Client: What is the starting design, and how does it sit on its target?

The target, dihydrofolate reductase from Flammeovirgaceae: MVISMIAAVSENNIIGQDNKLVWNLPTDTQYYKDTVRNKTIIMGRKTAESPDMFFSKKRNILITRKENYQKENFEVTSGLEEALKLTDDNEEVIITGGGQIYKMGMEVADRLYITRVHTEIEGDTSFPMIDPKIWKVTSERKLEANEKNEYSFSFLIYERI

The starting minibinder, 92 residues long: QSDEEAVRVFPGEAAREAIRGFLRDLTEALRQFEARGLKKNPHYQRALGLREALRRLEITNAEDATYDYEQVMFKVREELAKQIAEEAEANQ

Structure prediction before any mutation:
Amino acid sequence: MVISMIAAVSENNIIGQDNKLVWNLPTDTQYYKDTVRNKTIIMGRKTAESPDMFFSKKRNILITRKENYQKENFEVTSGLEEALKLTDDNEEVIITGGGQIYKMGMEVADRLYITRVHTEIEGDTSFPMIDPKIWKVTSERKLEANEKNEYSFSFLIYERI
Amino acid sequence: QSDEEAVRVFPGEAAREAIRGFLRDLTEALRQFEARGLKKNPHYQRALGLREALRRLEITNAEDATYDYEQVMFKVREELAKQIAEEAEANQ
Repeated sequence: MVISMIAAVSENNIIGQDNKLVWNLPTDTQYYKDTVRNKTIIMGRKTAESPDMFFSKKRNILITRKENYQKENFEVTSGLEEALKLTDDNEEVIITGGGQIYKMGMEVADRLYITRVHTEIEGDTSFPMIDPKIWKVTSERKLEANEKNEYSFSFLIYERI
Repeated sequence: QSDEEAVRVFPGEAAREAIRGFLRDLTEALRQFEARGLKKNPHYQRALGLREALRRLEITNAEDATYDYEQVMFKVREELAKQIAEEAEANQ
């Protein structure tokens, strides 16, 4: 099993404000969809309820402490350990947020799909610091801002050293 | 571009028929939001964006169009159900 996390993160580590994205980057949105659409994905309740959420065609696992919570298209669990026990040992599972789930996932993740958005922006939710002693960039592709994408950004893949 | 013109670009009869269906559903969803004064709702905005993308031939892959349709309509249906329930409770 490969445990991955996917996030778009500003230069100052912001991933959101009021449970919403803080930018409009259609090219990154398409990259996100392509990465997750056929994978088992794990997210927290607030992310699952976000207007910016995308669900997978394969399997959607939701983490919440709320009792009797239900959401169509999601398997509900009480924590990351329980969520990971549902997954196949031979698959890549992708953590899609939010901030608390990323924080827990950083301890166990093998790979990070990071879109580094080349701006500093205000927000209330952050991605955990990516320690360069633990994580190595293995792929990088930079894209310039254009008519569709309001900021320049880089698609980065980090692997755990 | 018209709904008929957008459909003519997609290959295959089944794909064309599916896209016509998506456009009809999106148009009806937009009408329901507008009737409720909900043009600023994020699900209205996403449904509007997808309908325009399909009309402008920006999505030419039937699988991508189906995935995007499912993402939007799941949220649209959930939101409209919530709005209708709130209207019913307010009328008690």

Consultant: Its fourth helix does most of the work. Binder D64 and D68 form salt bridges with target R37 and K33, while Y67, Q71, F74 and K75 lie against the target loop spanning P51 to K57. Binder E63 and E78 pair with target K57 and K71. From helix 3, H43 and R46 reach target P51 and D52. All structures and binding outcomes here are computed predictions, not measurements.

Client: Each round mutates the reference, the best design so far. What does R46K+D64E do?

Consultant: It is predicted to strengthen binding and becomes the reference. In helix 3, K46 keeps the salt bridge to target D52 but loses a backbone hydrogen bond to target P51, which binder K75 now makes. In helix 4, E64 still pairs with target R37 near the like-charged D34, and adds a salt bridge to K33 and a hydrogen bond to Q30. Glutamate's longer reach may help, though neither mutation is tested alone.

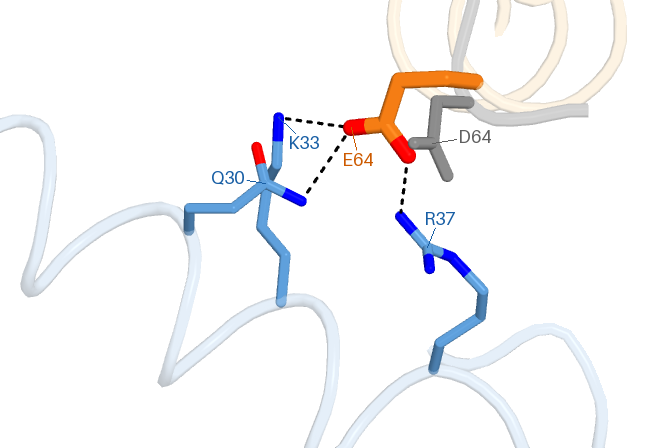
D64E beside target Q30, K33 and R37, with the old side chain gray, the new one orange and target residues blue. These views use one predicted model apiece and draw its polar contacts as dashes; the text follows the consensus of the predictions, so the two can differ.

Client: What about Y67W, in helix 4?

Consultant: Predicted affinity is far lower. Tryptophan still rests against target K33, R37 and K57, but the hydrogen bond to the backbone of target F55 disappears. A larger ring apparently cannot make up for tyrosine's hydroxyl.

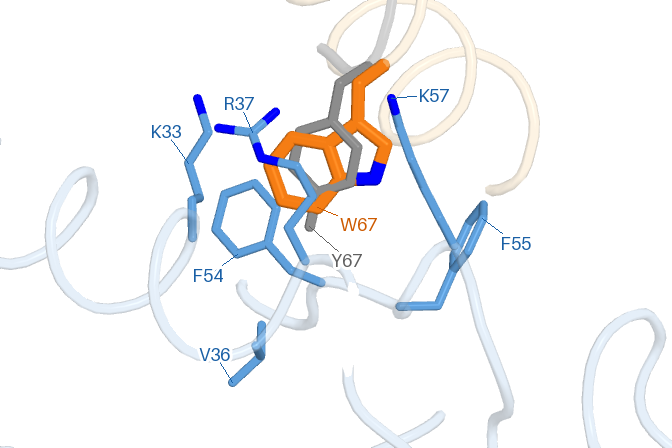
Y67W with target K33, R37, F55 and K57.

Client: And H43F, in helix 3?

Consultant: The predicted effect is positive, so it is carried forward. Both rings touch target P51, but phenylalanine is more hydrophobic and probably suits proline's nonpolar surface better. Binder K46 also settles against target P51 and D52.

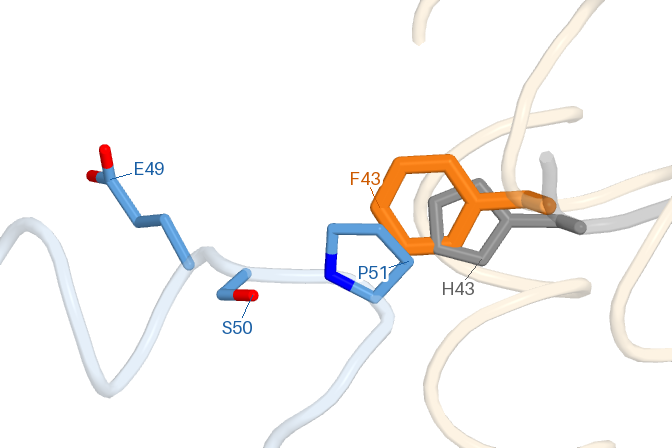
H43F with target E49, S50 and P51.

Client: How does L57G+F74Y fare?

Consultant: It is a better predicted binder, and both mutations join the reference. Binder position 57, in a loop, has no lasting target contact either way. In helix 4, Y74 keeps phenylalanine's contacts with target F55, E72 and N73, adds M53 and K71, and hydrogen-bonds to the E72 backbone. That makes tyrosine the likelier contributor, but the pair isn't separated.

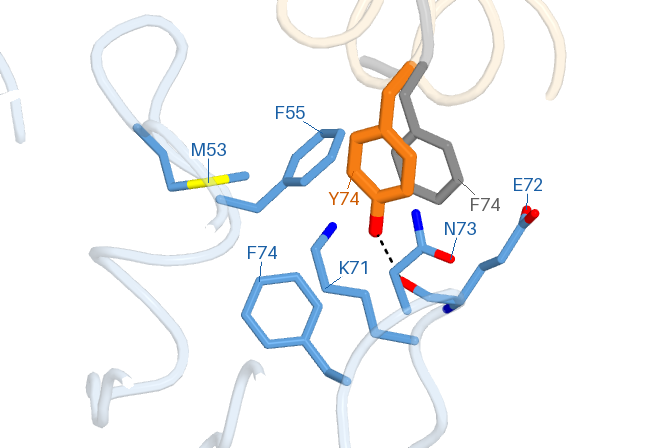
F74Y with target M53, F55, K71, E72 and N73.

Client: What happens with Y67D+E70V, both in helix 4?

Consultant: Predicted affinity decreases. V70 leans on target F55, which glutamate only grazed. But D67 trades tyrosine's packing and backbone hydrogen bond for a salt bridge to target K57, and binder E64 loses target Q30 and K33. Those losses seem to outweigh the gains.

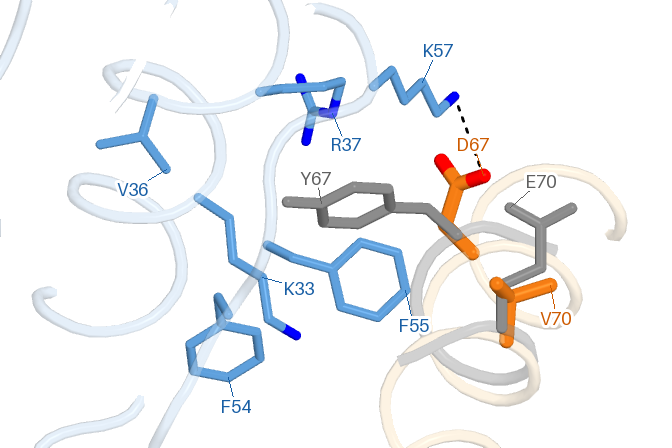
Y67D+E70V with target K33, R37, F55 and K57.

Client: And E64I+K75R, along the same helix?

Consultant: The pair is predicted to weaken binding greatly. Isoleucine can form none of E64's polar links to target Q30, K33 and R37. R75 holds the backbone of target M53 but lets go of P51, and binder P42, K46 and Y74 each lose some packing. Either mutation could be responsible.

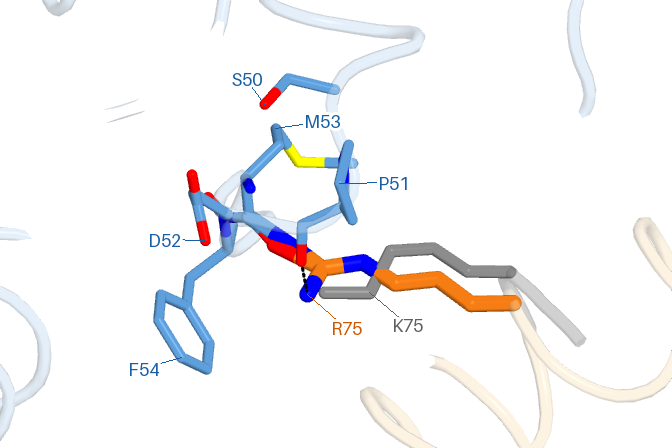
K75R with target P51, D52 and M53.

Client: What does Y67L+Y74S do?

Consultant: It is a much poorer predicted binder. Its placement on the target is too uncertain to describe new contacts. Both tyrosines supplied broad packing and a backbone hydrogen bond, so removing them together plausibly costs two anchors.

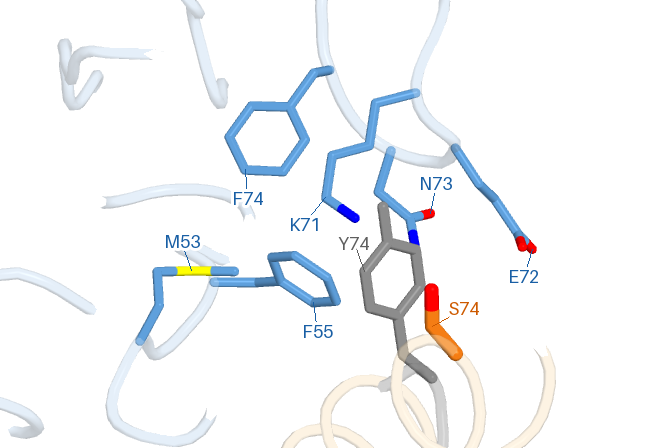
Y74S with target M53, F55, K71, E72 and N73.

Client: How about L48G+E86A, in helices 3 and 4?

Consultant: Predicted affinity is essentially unchanged, so the reference stands. Neither position contacts the target consistently, before or after. Binder K46 loses its packing against target D52, with no evident cost.

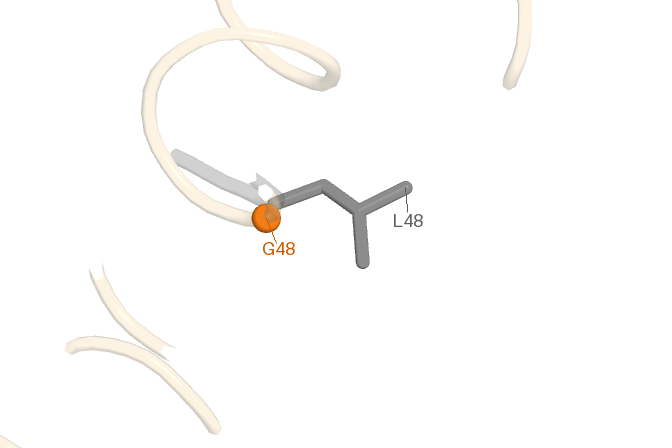
L48G, with no target residue near enough to draw.

Client: And P42A+E78R?

Consultant: The predicted effect is strongly negative. In helix 3, alanine touches target P51 as proline did. In helix 4, E78's salt bridge to target K71 gives way to two positive charges side by side. Repulsion is the likely explanation, although P42A may contribute.

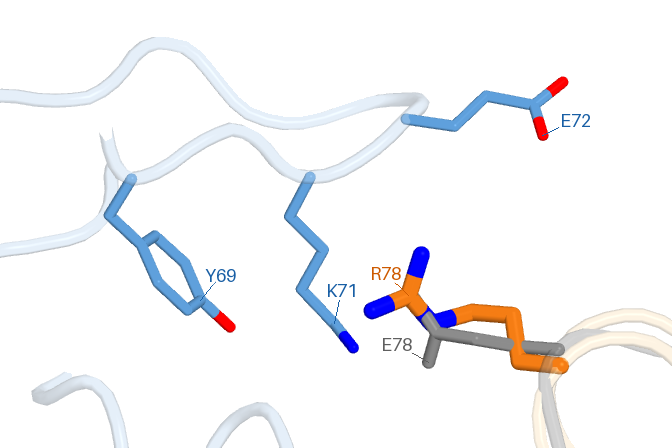
E78R with target Y69, K71 and E72.

Client: What about K75S, in helix 4?

Consultant: It is predicted to weaken binding. Lysine lay against target P51 and hydrogen-bonded to the backbones of P51 and M53, whereas serine just brushes M53. It seems too short to reach the loop's carbonyls.

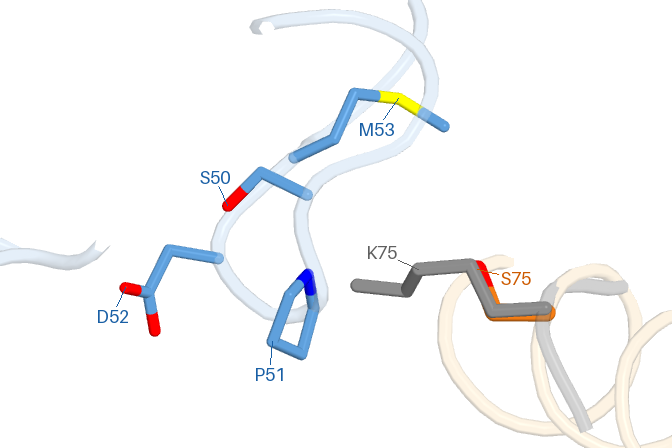
K75S with target S50, P51, D52 and M53.

Client: How does E70K, in that helix, compare?

Consultant: Predicted affinity is lower. Both side chains only skim target F55, so direct contacts don't explain it. Added positive charge may be unwelcome opposite a site rich in lysine and arginine, but that is conjecture.

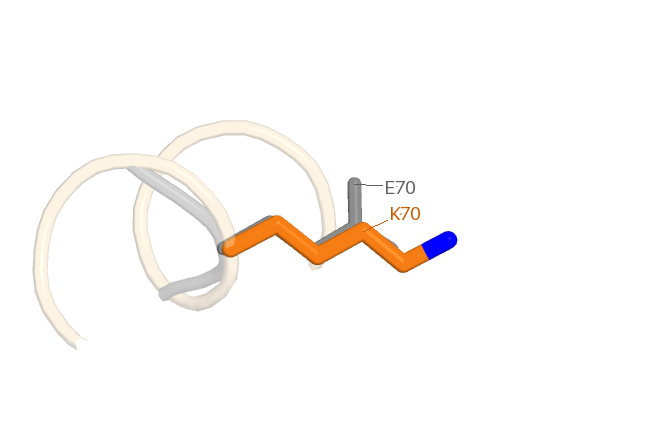
E70K, with no target residue near enough to draw.

Client: What does Y67H give?

Consultant: A far poorer predicted binder, with no reliable bound position. Histidine's smaller ring probably cannot both cover target K33, R37 and K57 and reach the F55 backbone as tyrosine does.

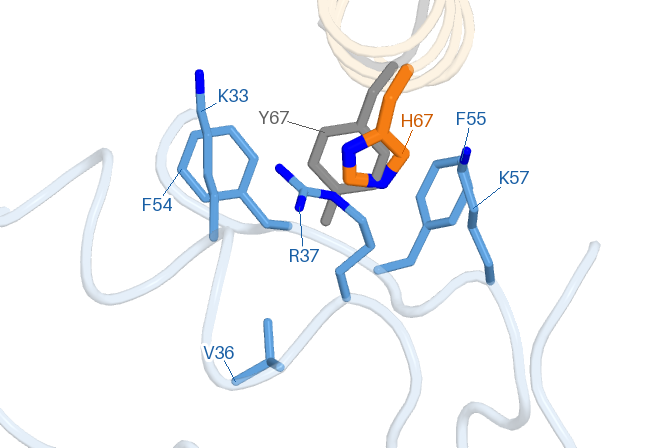
Y67H with target K33, R37, F55 and K57.

Client: And Q71N, in helix 4?

Consultant: The predicted effect is neutral, and the reference keeps glutamine. The shorter amide preserves both the packing against target F54 and F55 and the hydrogen bond to the F55 backbone. Binder Y67 additionally touches target F54.

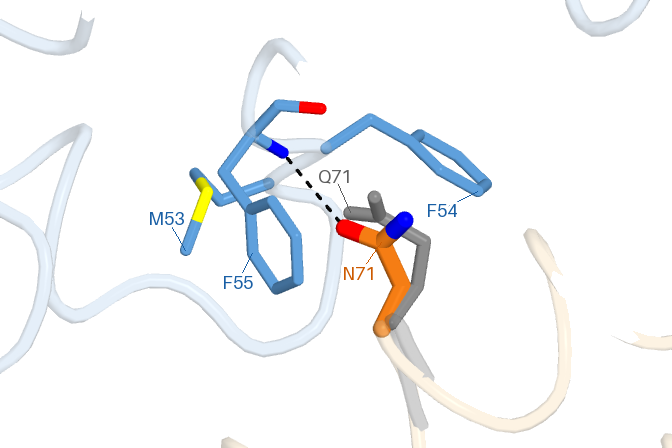
Q71N with target M53, F54 and F55.

Client: What happens with D68Y+Y74W, both in helix 4?

Consultant: Predicted affinity falls sharply, and the model finds no dependable arrangement of the complex. Y68 lacks the charge that paired with target K33, and W74 lacks the hydroxyl suited to the target's E72 backbone. Both add bulk, so crowding is possible too, and their effects can't be told apart.

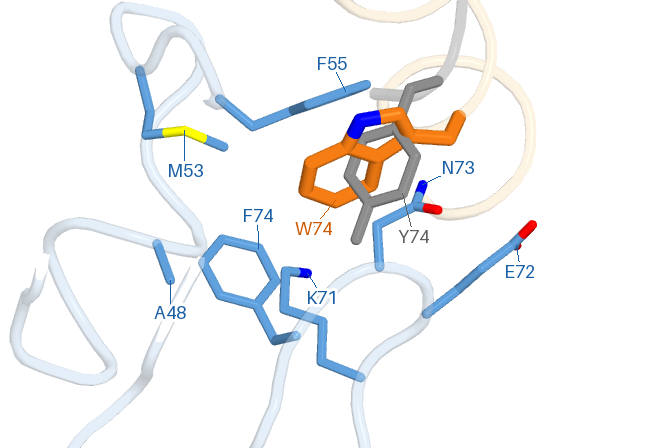
Y74W with target M53, F55, K71, E72 and N73.

Client: What about Y67D alone?

Consultant: The predicted effect is negative. Aspartate forms salt bridges with target R37 and K57, but the ring's packing and the bond to target F55 are gone. Binder E64 again loses target Q30 and K33, so that disruption doesn't require E70V. Charge pairing appears to be only a partial substitute for tyrosine.

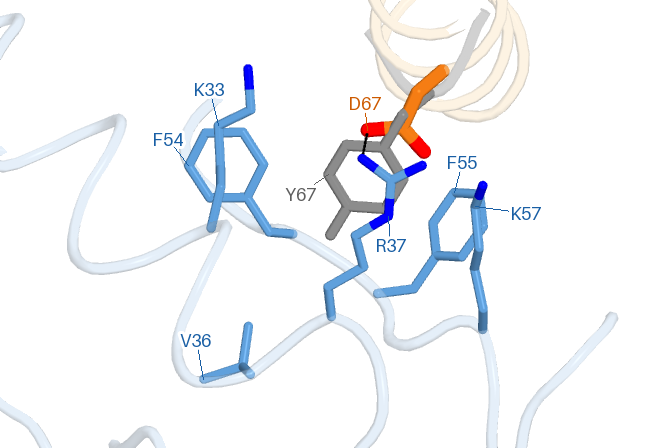
Y67D with target K33, R37, F55 and K57.

Client: And Q71Y?

Consultant: Predicted affinity is much lower. The ring touches target K33, F54 and F55, but the hydrogen bond to the F55 backbone is lost. Since asparagine keeps that bond and is tolerated, a compact amide seems to matter more than extra contact.

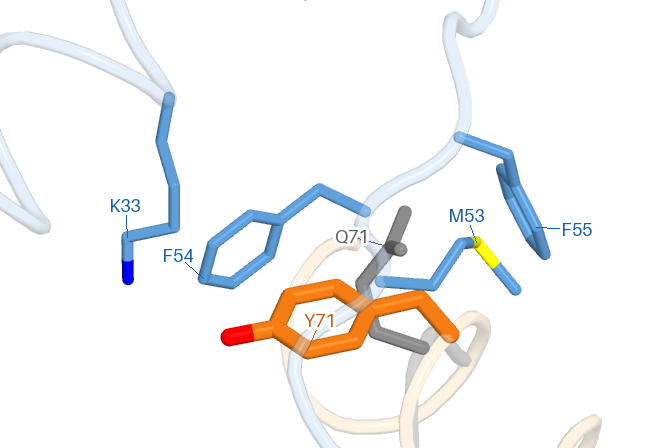
Q71Y with target K33, M53, F54 and F55.

Client: Which design comes out best overall?

Consultant: The one carrying H43F+R46K+L57G+D64E+F74Y. It is a far better predicted binder than the start, with a confidently modelled interface.

Its sequence: QSDEEAVRVFPGEAAREAIRGFLRDLTEALRQFEARGLKKNPFYQKALGLREALRRGEITNAEEATYDYEQVMYKVREELAKQIAEEAEANQ

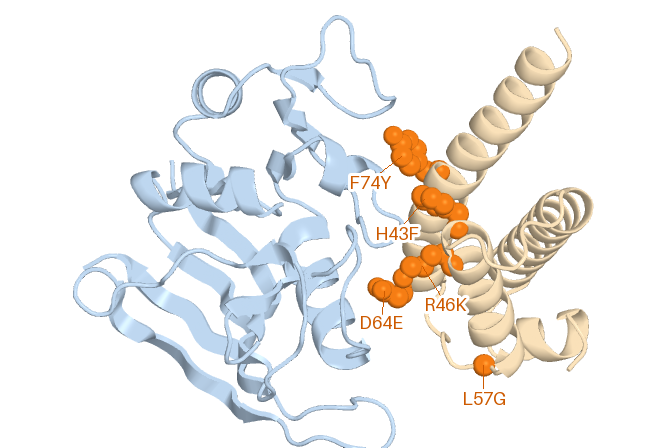
The whole final complex, with the target pale blue, the binder pale orange and side chains that differ from the start as orange spheres.

Client: So what does this target want from a binder?

Consultant: The predictions favor side chains that pack against its loops while hydrogen-bonding to their backbone. On binder helix 4, that means tyrosine at 67 and a glutamine or asparagine at 71, both bonding to target F55, and lysine at 75 for target P51 and M53. Tyrosine at 74 does the same for target E72, though it is only tested alongside another mutation.

Around that core, the predictions favor acids facing the target's positive charges: binder E64 and D68 toward target K33 and R37, and binder E78 toward target K71. That evidence also comes from paired mutations. On helix 3, the favored design sets hydrophobic F43 against target P51 and pairs K46 with target D52.

The changes to avoid, by these predictions, are replacing binder Y67, putting a bulky ring at 71, shortening 75 to serine, and placing positive charge at 70 or, probably, 78.